The starting design is a 118-residue nanobody modelled against a DUF6455 family protein from an unclassified Microvirga. All structures and outcomes described here are predictions, with no experiment behind them.

Target sequence: MGSGSPKEPTLRARSWPRSRWVERQASLFGRMMERVGAQPGATARERFEGGFAAACRRCLACPNATDCGRWLEGGGAGEPPSFCANAAFLNRVRASGTA

Starting nanobody: QVQLVETGGGLVQAGGSLRLSCATSGFTSVIILMGWYRQAPGKERELVASIFSRDVKIYADSVKGRFTISRDNAKNTISLEMNSLKPDDTAVYYCNIMEFNRGFSDNWGQGTQVTVSS

The two are predicted to dock like this:
């Protein structure tokens, strides 16, 4: 769990909970998926059983958000960076017929 | 526990439009993934569109350019605007969400039927 991983937000609102940290980590994950060409499964089964939920949780708990941001800003693409806790997941789902 | 109610389905001619809505309740934590899925008879439930966190949208290739997913945080709803409908879009449509400290729930709603006639 990284230093940027907040404790669960205190929520009393009638709307969906929001957290700047969660939104940042989700943005990083989405951008990372795009940069590596990852395509999560096409069926509910593949998404639920293919590790996508676990990958999201790993990214939300990730201590390397600063390094992730730098890699993305530096134009990173293709193979996921070695510091990424989701590197194995991303490599598995980014290969559209070449992995 | 999370409850999901889908509405907005119906019978529509090919080329027509529908807007689906998903009312969500019972969540206790940050919702980090929300999406629309569909299931035709004899097929697996497949992803149609999803939102990760606030604004990262993912669409199935078969619906890109025709469907738009959106959310309304104030009303706790997810919507799916469906344009240029085709008979192949005929299915029961479901929504689902994932909370920060939980996985996806097996607590699917009843869904809403979309039937596209030629």
């Amino acid at each position: 769990m990284g230093s940027g991983s907040p404790k669960e937000p205190t929520l009393r609102a009638r709307s969906w909970p929001r957290s700047r940290w969660v939104e940042r980590q989700a943005s990083l994950f989405g951008r990372m998926m795009e940069r590596v060409g990852a395509q999560p499964g096409a069926t509910a089964r593949e998404r639920f059983e293919g590790g996508f939920a676990a990958a999201c949780r790993r990214c939300l708990a990730c201590p390397n958000a600063t390094d992730c941001g730098r890699w993305l800003e530096g134009g990173g693409a293709g193979e996921p960076p070695s510091f990424c806790a989701n590197a194995a997941f991303l490599n598995r789902v980014r290969a559209s017929g070449t992995a | 526990q999370v409850q999901l109610v889908e509405t907005g389905g119906g019978l529509v001619q090919a080329g027509g439009s529908l807007r689906l809505s998903c009312a969500t309740s019972g969540f206790t934590s940050v919702i980090i993934l929300m999406g629309w899925y569909r299931q035709a008879p004899g097929k697996e439930r497949e992803l149609v569109a999803s939102i990760f966190s606030r604004d990262v949208k993912i669409y199935a290739d078969s619906v890109k350019g025709r469907f738009t997913i959106s959310r309304d945080n104030a009303k706790n709803t997810i919507s799916l605007e469906m344009n240029s409908l085709k008979p192949d879009d005929t299915a029961v449509y479901y929504c689902n969400i994932m909370e920060f400290n939980r996985g996806f729930s097996d607590n699917w709603g009843q869904g809403t039927q979309v039937t596209v006639s030629s």

Numbering runs sequentially along each chain and follows no antibody scheme. The nanobody engages the target with its framework as well as its three CDR loops. Target Trp16, in a loop, nestles among CDR1 and framework residues, including Phe27, Ile31, Met34 and Asn76. CDR2 lies along the target helix bearing Glu23, Ala26 and Gly30, while CDR3 meets target Phe48, Ala53, Cys56 and Leu60. Framework Arg45 and Leu47 form backbone hydrogen bonds with target Ala44 and Ala42.

Each candidate carries replacements in the parent, the best-ranked nanobody up to that point.

## Candidate 1: R54L and V56G

With R54L and V56G in CDR2, the candidate ranks far worse than the parent. Binder Arg54 forms a salt bridge with target Glu23, though it lies near the like-charged Arg18, and binder Val56 rests on target Gly30. The candidate cannot be placed reliably. Lost packing and a more flexible loop may contribute, but the two effects are not separable.

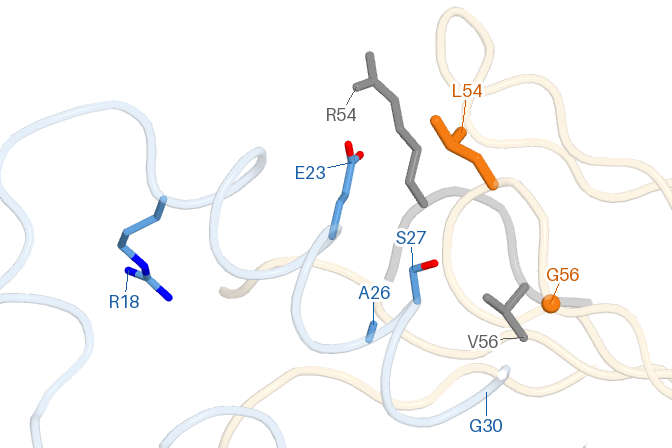
R54L and V56G are shown with old side chains in gray, new ones in orange, and target residues, including Arg18, Glu23 and Gly30, in blue. Dashes in these pictures mark polar contacts in a single prediction; the text follows the consensus of the predictions, so the two can differ.

## Candidate 2: R54G and N101D

Combining R54G in CDR2 with N101D in CDR3 is predicted to be harmful. Glycine cannot keep the salt bridge to target Glu23, and aspartate adds a charge where binder Asn101 has no consistent partner. No dependable binding geometry emerges, so the cause stays open.

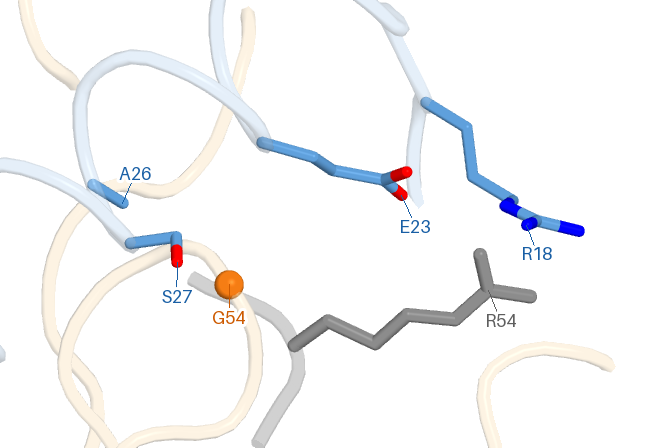
R54G is overlaid on the parent's pose near target Arg18 and Glu23.

## Candidate 3: I31P and F52L

The pair I31P and F52L scores below the parent. In CDR1, Ile31 helps enclose target Trp16; in CDR2, Phe52 covers target Ala26, Phe29 and Cys56. Proline may distort its loop and leucine offers less surface than a ring, although the candidate's placement is too uncertain to confirm either idea.

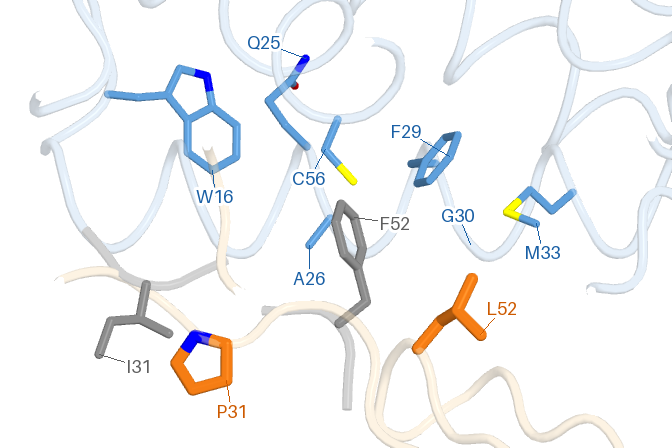
I31P and F52L appear with target Trp16, Ala26, Phe29 and Cys56.

## Candidate 4: S50Y

S50Y in CDR2 is predicted to be harmless but no improvement, and the parent stays. Binder Ser50 hydrogen-bonds to target Arg47, whereas tyrosine leans against target Phe52. Other contacts drop out, including the salt bridge from binder Arg54 to target Glu23, so gains and losses may cancel.

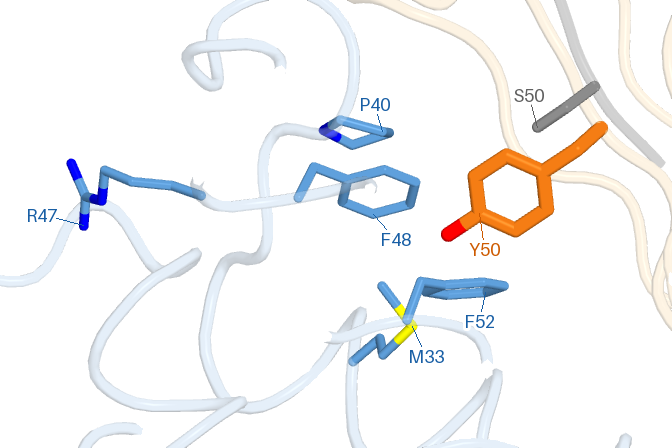
S50Y is drawn among target Met33, Pro40, Arg47, Phe48 and Phe52.

## Candidate 5: S50D

S50D ranks about level with the parent and is not kept. Aspartate likewise trades the bond to target Arg47 for contact with target Phe52. The nanobody shifts, bringing its Phe104 against target Arg57 and Leu60 while losing framework links to target Ala44 and Arg45. The serine's hydrogen bond thus appears dispensable.

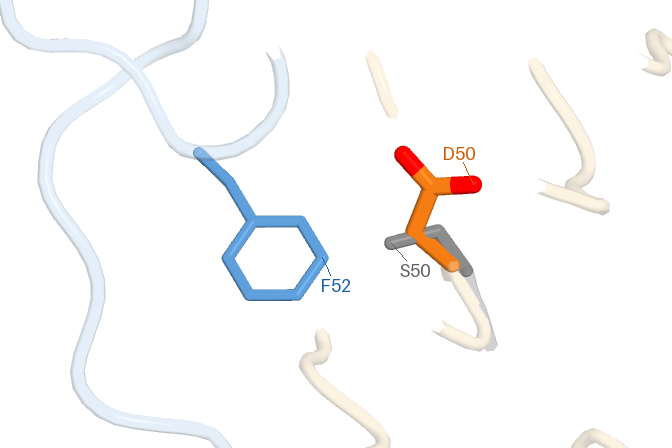
S50D is shown beside target Phe52, with the parent superimposed on the new pose.

## Candidate 6: F27I and F52E

Together, F27I and F52E are expected to hurt. They remove the CDR1 ring lying against target Trp16 and Pro17, and the CDR2 ring against target Ala26, Phe29 and Cys56. A charge on that nonpolar patch is plausibly costly, but the prediction yields no trustworthy complex.

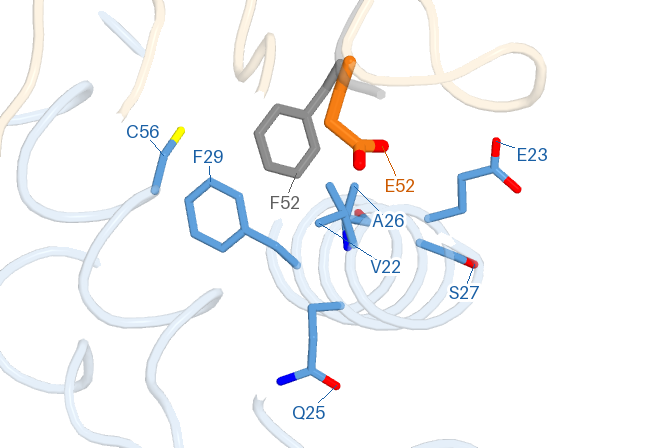
F52E is laid onto the parent's pose near target Ala26, Phe29 and Cys56.

## Candidate 7: S53L and V56T

The CDR2 replacements S53L and V56T score far below the parent. Binder Ser53 sits against target Ala26, and binder Val56 against target Gly30. Threonine is close to valine in size, whereas leucine could crowd the helix. This remains an inference, since both change at once and the new arrangement is unresolved.

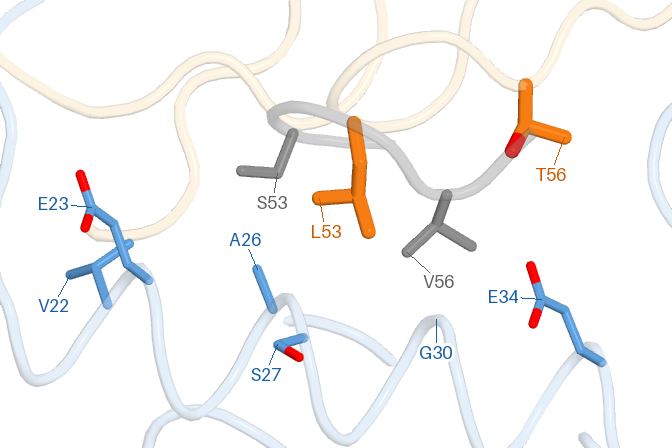
S53L and V56T are shown along target Ala26, Ser27, Gly30 and Glu34.

## Candidate 8: S50F and V56Q

Carrying S50F and V56Q, the nanobody is predicted to bind more weakly. Phenylalanine cannot hydrogen-bond to target Arg47, and glutamine puts a longer, polar chain opposite target Gly30. The tolerance for tyrosine at position 50 casts some suspicion on glutamine, though no reliable structure is available to check.

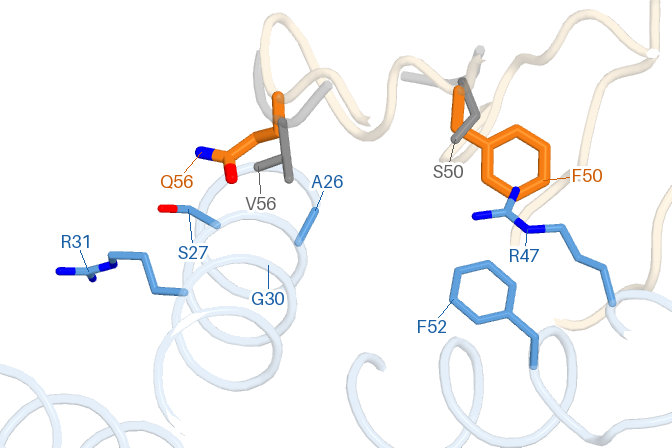
S50F and V56Q are overlaid on the parent's pose with target Gly30, Arg47 and Phe52.

## Candidate 9: G103L and F104L

G103L with F104L in CDR3 ranks worse. In the parent, Gly103 only grazes target Arg57, and Phe104 contacts target Phe48. Replacing glycine may restrict the loop's shape, but the candidate's position is uncertain and neither leucine can be singled out.

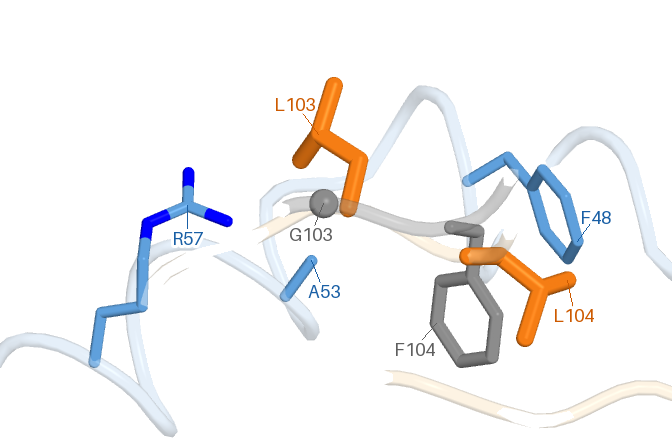
G103L and F104L are mapped onto the parent's pose beside target Phe48, Ala53 and Arg57.

## Candidate 10: M98A

M98A alone is predicted to be harmful. Met98 reaches from CDR3 to target Ala53 and Cys56, and with alanine the nanobody finds no convincing placement. The long nonpolar side chain probably fills space that a methyl group cannot.

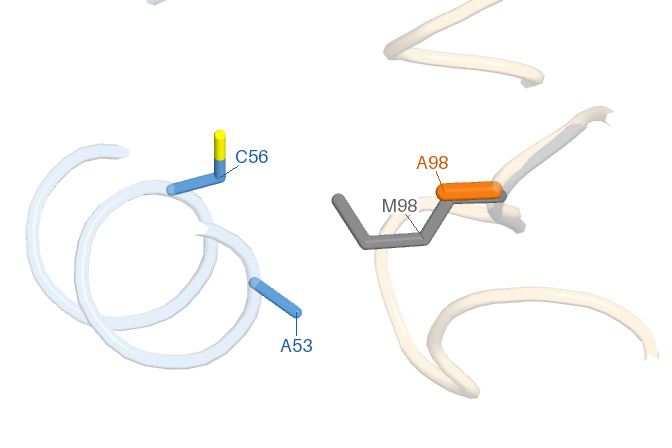
M98A is superimposed on the parent's pose next to target Ala53 and Cys56.

## Candidate 11: I31V and F52L

The candidate with I31V and F52L scores below the parent. Both side chains shrink, one beside target Trp16 and the other beside target Phe29, and their new contacts cannot be assigned. F52L recurs here with a milder partner than proline, suggesting without proving that the ring matters.

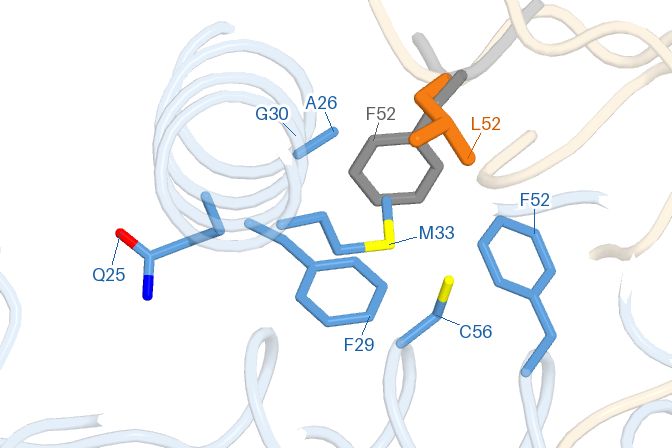
F52L is drawn with target Ala26, Phe29, Met33 and Cys56.

## Candidate 12: I58F

I58F in CDR2 is expected to help, and this candidate becomes the parent. Isoleucine contacts target Pro40; phenylalanine keeps that contact and extends to target Met33 and Glu34. The broader ring appears to bridge the target's helix and adjoining loop. Framework Tyr37 also gains a hydrogen bond to target Arg47.

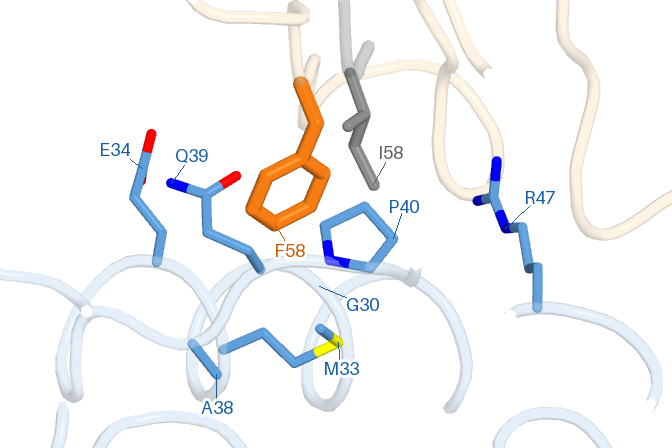
I58F appears with target Met33, Glu34, Pro40 and Arg47.

## Candidate 13: F27A and D55Y

Adding F27A and D55Y gives a candidate that ranks worse than the new parent. Alanine only brushes target Trp16 and Pro17, which the ring had covered. In CDR2, Tyr55 exchanges aspartate's hydrogen bond to target Ser27 for packing along Glu23, Ala26 and Ser27. The nanobody moves and its Tyr37 loses the bond to target Arg47, so the added packing apparently fails to offset the losses.

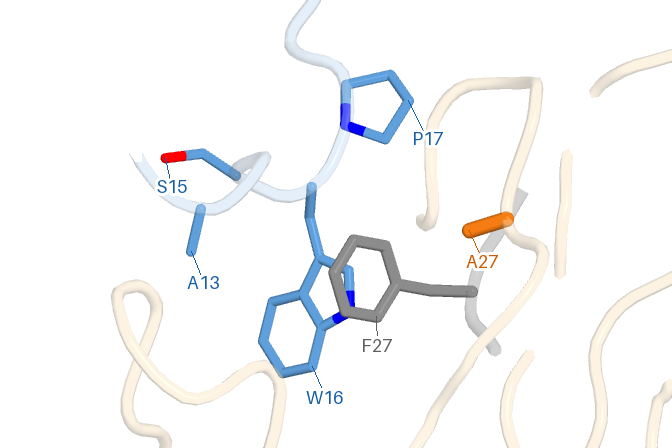
F27A is shown beside target Trp16 and Pro17.

## Candidate 14: F104V

F104V in CDR3 scores far above the parent and is carried forward with I58F. The parent's ring contacts target Arg47, Phe48 and Phe52, whereas valine settles on target Ala53. Binder Arg45, Phe52 and Phe58 gain packing with target Ala44, Pro40 and Gln39, respectively. A compact side chain may let the whole nanobody seat better; the earlier leucine is larger and was tested only alongside G103L.

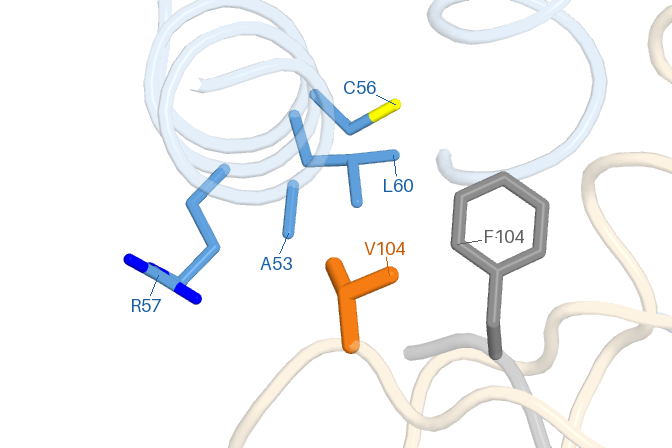
F104V is shown near target Ala53, Cys56, Arg57 and Leu60, with the parent laid onto the new pose.

## Candidate 15: D106E

D106E in CDR3 is expected to hurt. Binder Asp106 forms a salt bridge with target Arg47 in this parent, but glutamate finds no lasting partner. Binder Leu47 and Phe58 also lose contact with target Pro40 and Met33, respectively. With the charge unchanged, the extra length is the likely problem.

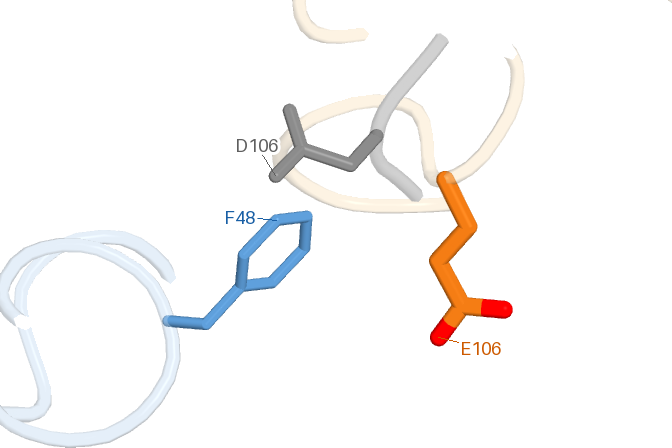
D106E appears near target Phe48, with the parent overlaid on the new pose.

## Candidate 16: R54G and V56T

With R54G and V56T, the nanobody is predicted to bind more tightly, and both are kept. In this parent, Arg54 lies near target Arg18 without a compensating salt bridge, so glycine, which just skims target Ser27, may relieve repulsion. Thr56 retains valine's contacts with target Gly30 and Glu34 but not Arg31. Binder Ser53 leaves target Glu23 and Ala26 for a backbone hydrogen bond with Ser27.

Each replacement appeared earlier in a lower-ranked pair. Both partner and parent differ here, so neither replacement can take sole credit.

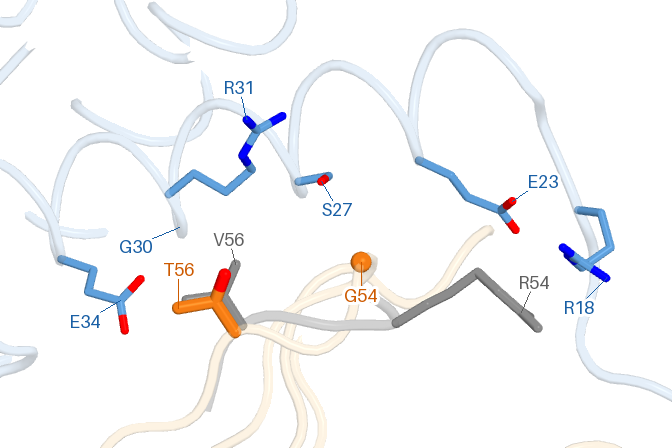
R54G and V56T are drawn with target Arg18, Ser27, Gly30 and Glu34.

## Final design and target preferences

Candidate 16 is the best design overall. It carries R54G, V56T, I58F and F104V, ranks far better than the start and has a confidently predicted interface.

Final nanobody: QVQLVETGGGLVQAGGSLRLSCATSGFTSVIILMGWYRQAPGKERELVASIFSGDTKFYADSVKGRFTISRDNAKNTISLEMNSLKPDDTAVYYCNIMEFNRGVSDNWGQGTQVTVSS

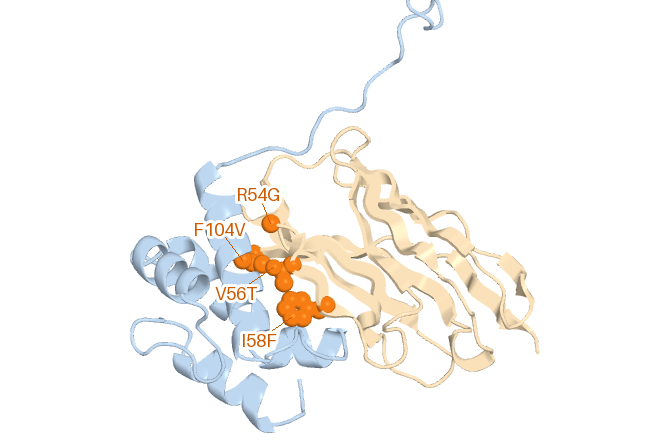
The final complex shows the target in pale blue, the binder in pale orange and the side chains changed from the start as orange spheres.

The predictions favor a binder that surrounds target Trp16 with CDR1 and framework residues, including Ile31, Met34 and Asn76, and keeps its backbone hydrogen bonds to target Ala42 and Ala44. In CDR2, they favor aromatic rings at positions 52 and 58 around target Met33, with small residues at 53, 54 and 56 along the helix. In CDR3, they favor a long nonpolar Met98, a compact Val104 against target Ala53, and a short acidic Asp106 paired with target Arg47.

Binder position 50 tolerates tyrosine or aspartate without benefit. The clearest changes to avoid are truncating binder Met98 and lengthening Asp106. Paired replacements argue more tentatively against removing the rings at 27 and 52 or adding bulk at 53 and 103.